The starting design is an 84-residue helical minibinder, modelled against an RNA polymerase sigma-70 ECF-like HTH domain-containing protein from a Verrucomicrobiota bacterium.

Target sequence: MINYAVARHRLKRGGSDPLRLTLEFYDSRKIDVTALDQALQALETLDARQARIVELRFFAGLTVEETAELLEISPATVKRDWTVAKIWLRRELSAN

Starting binder: SAEEVLEYLDNPNPLDMAEQVKFILSIKSPEKRSEAAKYFIKARKKIAKDFQEKLKELKSDEEKAEYLNNAKDNLMEELKKKFQ

The predicted pose of the binder on its target:
Amino acid sequence: MINYAVARHRLKRGGSDPLRLTLEFYDSRKIDVTALDQALQALETLDARQARIVELRFFAGLTVEETAELLEISPATVKRDWTVAKIWLRRELSAN
Amino acid sequence: SAEEVLEYLDNPNPLDMAEQVKFILSIKSPEKRSEAAKYFIKARKKIAKDFQEKLKELKSDEEKAEYLNNAKDNLMEELKKKFQ
Repeated sequence: MINYAVARHRLKRGGSDPLRLTLEFYDSRKIDVTALDQALQALETLDARQARIVELRFFAGLTVEETAELLEISPATVKRDWTVAKIWLRRELSAN
Repeated sequence: SAEEVLEYLDNPNPLDMAEQVKFILSIKSPEKRSEAAKYFIKARKKIAKDFQEKLKELKSDEEKAEYLNNAKDNLMEELKKKFQ
């Protein structure tokens, strides 16, 4: 399991070396970081908190609890916003 | 693709930044902590974009790991300079 939570709540995923999984994440053929960042800029204009939560969870690797602590909101709010933001991002990234 | 991005969103980014996160969360001023988090997010996005471009030049997993480890260390030093 690759995740930023390794130092906080270590998990295994697929049995792969953490370094190799990190490299696969940044392989441009698997994820377009620029496209995701552009979509997040658009999301920020509509809902700054949702955009911040995605940035903290995805780019910064914070857990739900760490994100909640940093933003001074409940973990339930983080989970809800995270779910809504993913739905929005799916549509945005699919549209171009 | 959108599906690949969404799959990774369910499993947050594997680059281990636990030390940087721990540093940011240790900042007692909520205002300064928020400022550090914004700086960290911006820097992390830049590292990701620059690394994807750098992959075109790097040949081995060892070179790629060294690049990322250097970027992580530099970011930690900048966080300490700005917010310690």

The binder's first helix lies along the target's I31, L36, F58 and L93, and the following loop meets target T22, F25 and Y26. Its third helix runs across the target from L70, past the acidic E55 and D37, to Y26. All structures and effects of edits here are computed predictions, not measurements. Each mutant is compared with the parent sequence, the best design so far.

The V5->I mutant enlarges a binder valine nestled against target I31, L36 and L93. It is predicted to bind about as strongly as the parent sequence and is not kept. Isoleucine meets the same partners, so its extra carbon seems to fit without adding much.

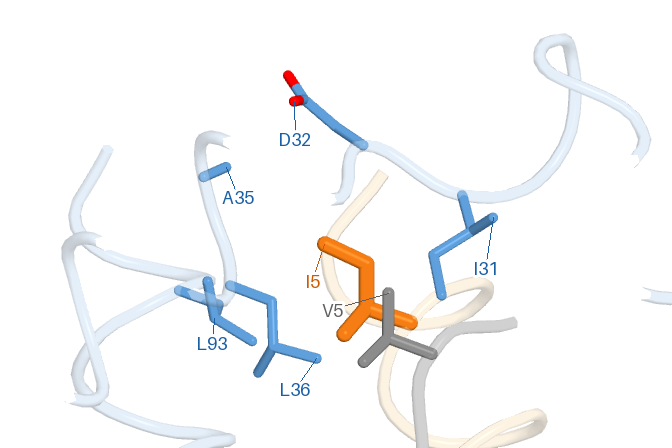
V5->I beside target I31, L36 and L93, with the old side chain gray, the new one orange and target residues blue. These views use one predicted model apiece and draw its polar contacts as dashes; the text goes by what most predictions agree on, which may be fewer bonds.

I41->L reshapes a third-helix side chain resting on target E55 and L56. For this mutant, the modelled interface binds worse. No reliable bound arrangement emerges, though the site may prefer a side chain that branches close to the backbone.

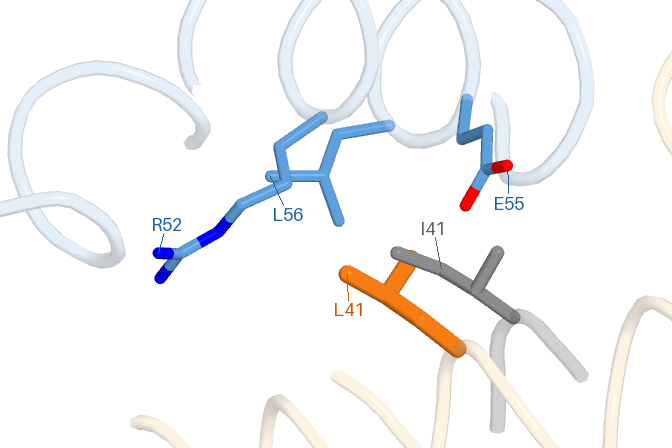
I41->L near target R52, E55 and L56.

A change is made to the binder's loop: N13->K, where asparagine hydrogen-bonds to target Y26. The predicted outcome is an improvement, and the edit is kept. Lysine finds no lasting partner, while binder V21 picks up target E66. These contacts do not readily explain the gain.

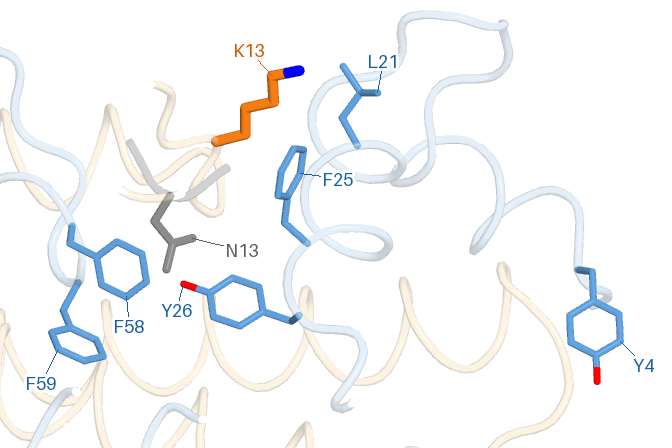
N13->K near target F25, Y26, F58 and F59.

K45->R concerns a binder lysine that lies against target F59 and forms salt bridges with D37 and E55. Predicted binding worsens. Arginine pairs with target E44 and E55 instead, leaving D37 and F59, which suggests that matching the charge is not enough.

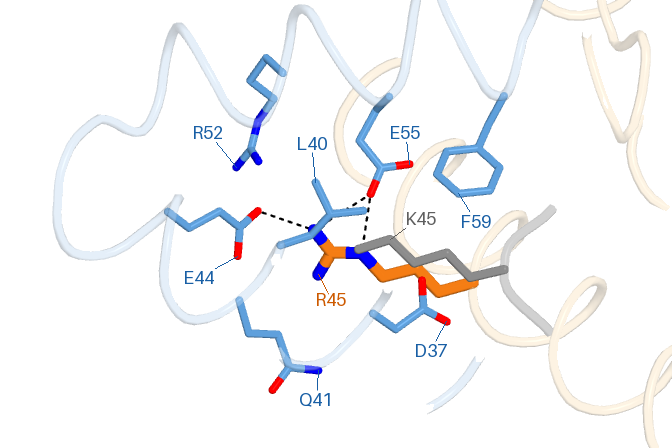
K45->R among target D37, E44, E55 and F59.

F51->Y adds a hydroxyl to a binder ring touching target L23 and Y26. Expected affinity after this edit is reduced. Tyrosine keeps both partners, so the cause is unclear; partly burying a polar group may carry a cost.

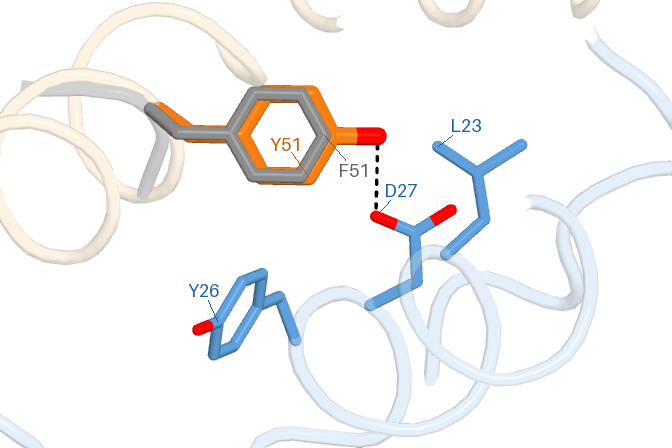
F51->Y beside target L23, Y26 and D27.

The I41->V mutant trims the binder isoleucine on target E55 and L56. It is predicted to be neither clearly stronger nor weaker, so the parent sequence stands. Valine retains only E55, but it shares isoleucine's early branching, which may explain why it is tolerated where leucine is not.

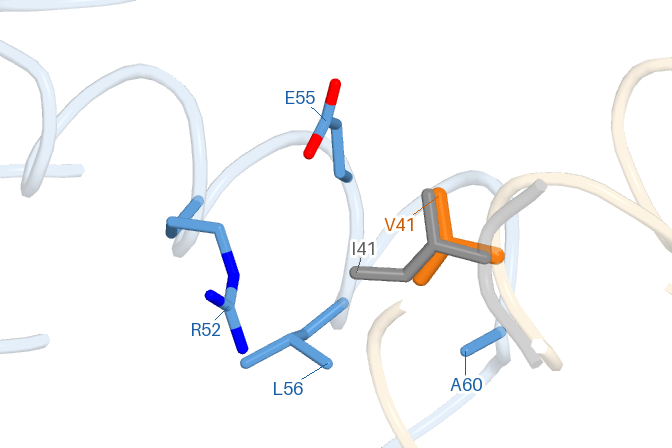
I41->V near target E55, L56 and A60.

L6->M + K13->L + I41->V alters a leucine against target K86 and R90, the unpartnered loop lysine, and the isoleucine on target E55 and L56. The modelled interface binds better, and all three edits carry forward. The binder shifts, with M6 keeping the same neighbours and V41 touching target E55. Its L13 now nestles among target Y26, F58 and F59 and forms a backbone hydrogen bond with F58. Leucine suits such aromatic surroundings, though no single edit can be credited.

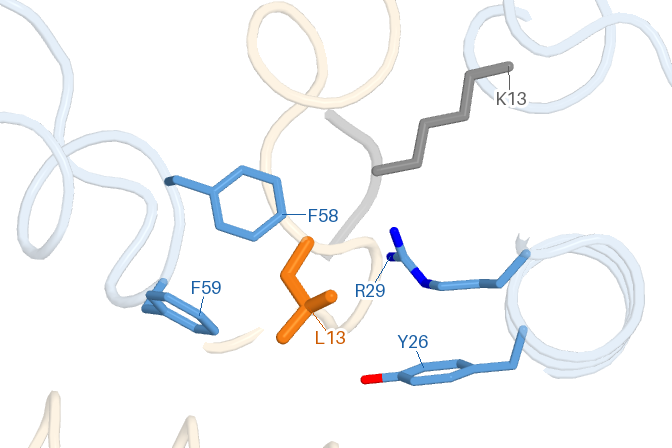
K13->L near target Y26, F58 and F59, with the old binder laid onto the new pose.

Three changes are made together: Y8->Q + F40->R + A65->V. The tyrosine covers target R29, I31, L36 and F58, the phenylalanine meets A60, and the alanine meets L19. The predicted outcome is a decline. Arginine adds a hydrogen bond to target A60's backbone and valine adds L23, but glutamine retains only I31. Losing the tyrosine's broad packing is one possible cause.

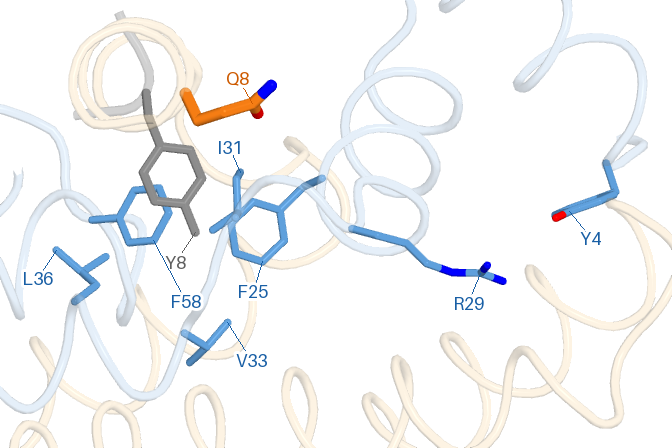
Y8->Q among target R29, I31, L36 and F58.

E3->R + V41->N + Q52->E replaces a glutamate with no consistent partner, the valine on target E55, and a glutamine hydrogen-bonded to target V33's backbone. Predicted binding worsens sharply, with no dependable placement of the binder. Glutamate cannot donate hydrogen bonds as glutamine does, and asparagine removes a hydrophobic surface, but any of the edits could be responsible.

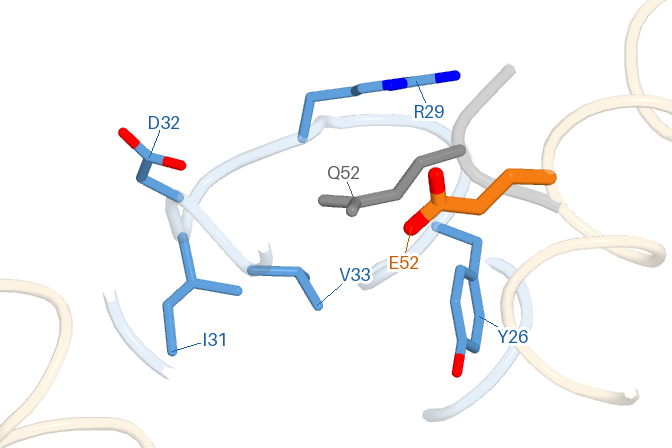
Q52->E near target Y26, I31 and V33.

K38->M replaces a binder lysine lying against target R52. Expected affinity is improved, and the edit joins the parent sequence. Methionine touches the same arginine, probably preserving the packing while relieving repulsion between two positive charges.

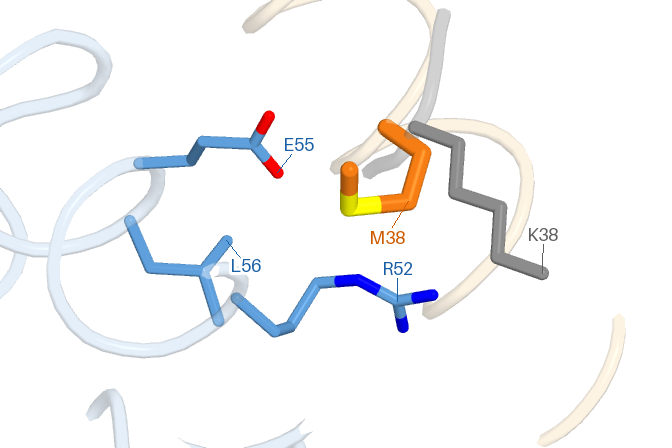
K38->M beside target R52, E55 and L56.

The K45->R mutant is built again from this newer parent sequence, where lysine still bridges target D37 and E55 and touches F59. It is predicted to be a far weaker binder. Arginine keeps those partners and adds target L40, but comes close to the positive R52. Repulsion or the bulkier tip may outweigh the salt bridges.

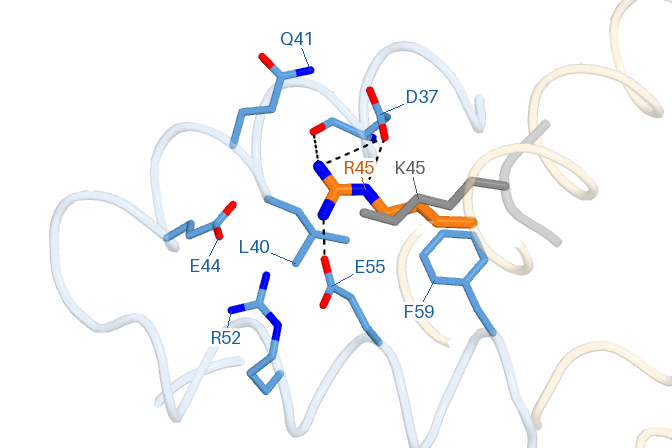
K45->R among target D37, L40, R52 and E55.

R33->M removes the charge from a binder residue leaning on target L70. The modelled interface binds much as before, and the edit is not kept. Methionine also rests on L70, suggesting that this contact needs only a nonpolar stretch of side chain.

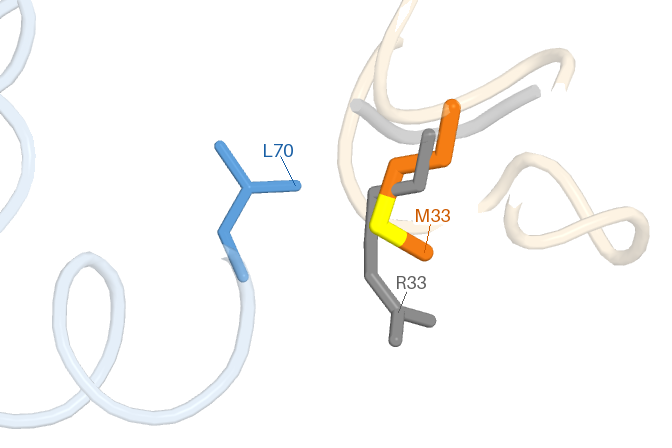
R33->M beside target L70.

The binder's loop receives L13->W, where leucine sits among target F25, Y26, F58 and F59. The predicted outcome is a decline. Tryptophan hydrogen-bonds to Y26 but loses F59 and the backbone bond to F58, perhaps because it is too large to seat as leucine does.

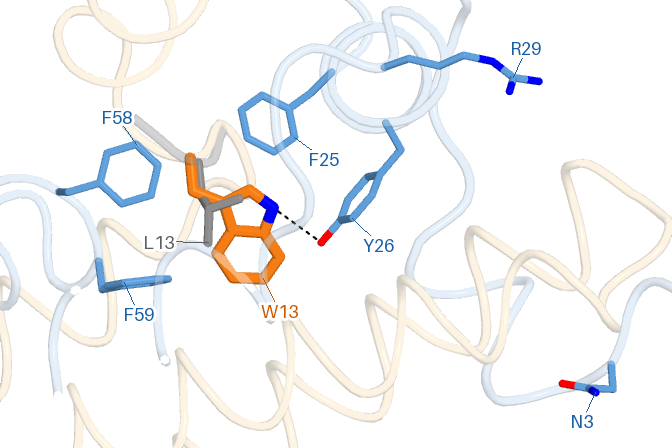
L13->W among target F25, Y26, F58 and F59.

A48->I enlarges a small binder residue facing target Y26 and V33. Computed binding worsens. Isoleucine keeps only Y26 and the binder moves, as though there is too little room for it.

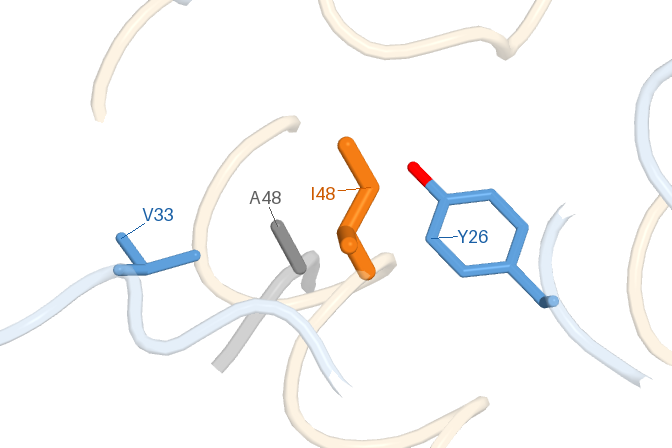
A48->I beside target Y26 and V33.

P14->N replaces the binder's loop proline on target T22 and F25. Expected affinity is reduced. Asparagine hydrogen-bonds to T22, but the binder shifts and its L13 loses the backbone bond to target F58. Proline's rigid ring probably helps hold the loop in shape.

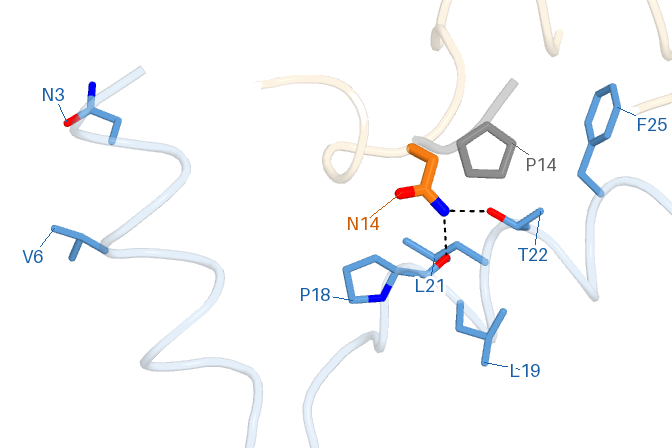
P14->N near target L21, T22 and F25.

The K45->Q mutant neutralises the binder lysine between target D37 and E55. It is predicted to bind far more weakly, and no trustworthy complex emerges. Glutamine cannot form salt bridges; together with the arginine results, this suggests that both lysine's charge and its shape matter.

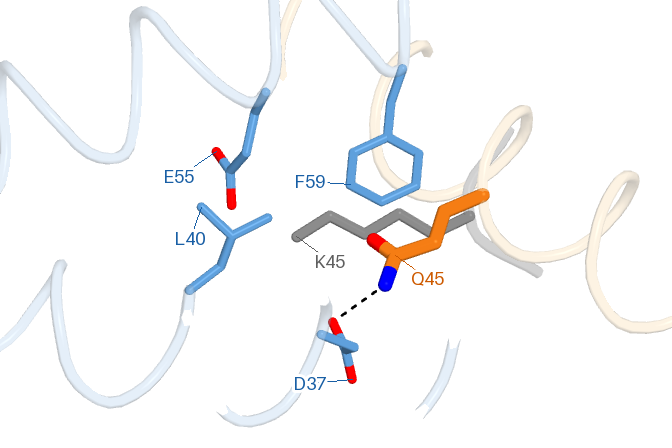
K45->Q among target D37, E55 and F59.

A18->P + A48->V + L55->K changes a second-helix alanine with no regular target contact, the alanine on target Y26 and V33, and a leucine on Y26. The modelled interface binds far worse. The binder shifts, valine loses V33, and lysine trades packing on Y26 for a hydrogen bond to its backbone. Crowding, lost packing and a helix strained by proline could each contribute.

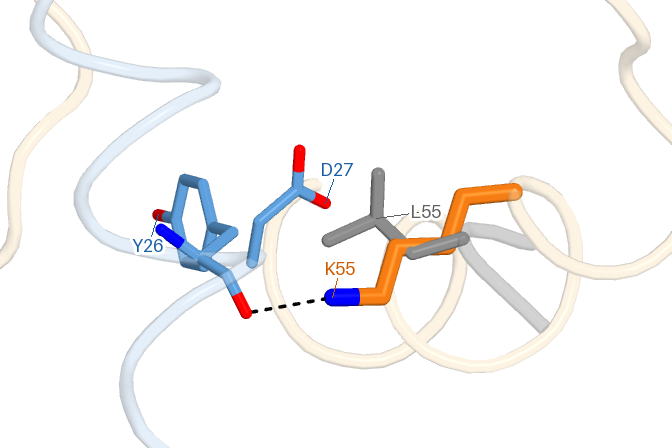
L55->K near target Y26 and D27, with the old binder laid onto the new pose.

The binder is trimmed with M17->A, at a loop methionine lacking any stable target partner. The predicted outcome is a large improvement, and the edit is kept. Alanine only grazes target A60, but the binder resettles: its P12 meets target G61, its K49 meets T34, and its Q52 hydrogen-bonds to Y26's backbone. Removing bulk may allow a better fit elsewhere, although some other contacts are lost.

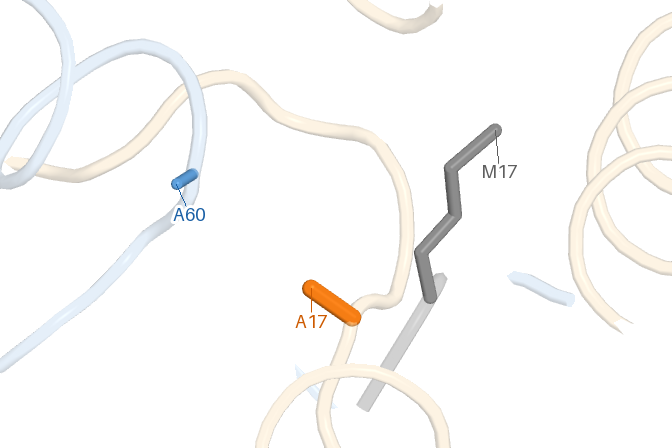
M17->A near target A60.

S1->D + L15->N + L55->E replaces a serine whose backbone bonds to target K30's, a leucine brushing target Y26, and another resting on it. Predicted binding worsens greatly. Aspartate has no settled partner, while asparagine hydrogen-bonds to target G61 and glutamate to S28. The binder shifts, and its L13 loses target Y26 and the backbone bond to F58. The new polar contacts seem a poor exchange, though the edits' effects cannot be separated.

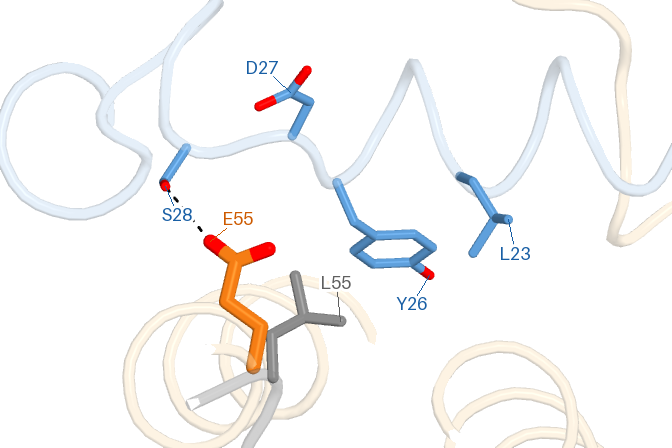
L55->E near target Y26, D27 and S28.

The best design overall carries L6->M + N13->L + M17->A + K38->M + I41->V. It is predicted to bind far better than the start, with a confidently modelled interface.

Final binder: SAEEVMEYLDNPLPLDAAEQVKFILSIKSPEKRSEAAMYFVKARKKIAKDFQEKLKELKSDEEKAEYLNNAKDNLMEELKKKFQ

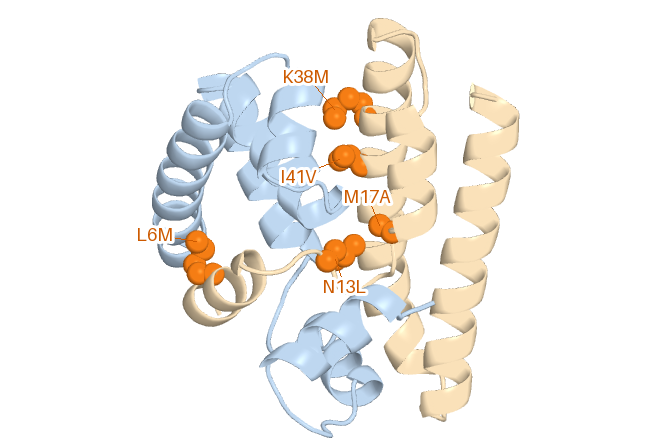
The whole final complex, with the target pale blue, the binder pale orange and side chains that differ from the start as orange spheres.

For this target, the predictions favor hydrophobic cover over its aromatic patch of F25, Y26, F58 and F59. The binder supplies this with leucine at 13 and proline at 14, supported by Y8, L9, F51 and L55, while its Q52 hydrogen-bonds to the target backbone. They also favor lysine at binder position 45, between target D37 and E55, neutral methionine at 38 beside target R52, isoleucine or valine at 41, and small alanines at 17 and 48. Binder positions 5 and 33 allow some latitude.

The predictions argue against arginine or glutamine at binder position 45, leucine at 41, tryptophan at 13, asparagine at 14, tyrosine at 51 and extra bulk at 48. Glutamine at 8 and charged residues at 52 or 55 also look unfavorable, though that evidence comes only from combined edits.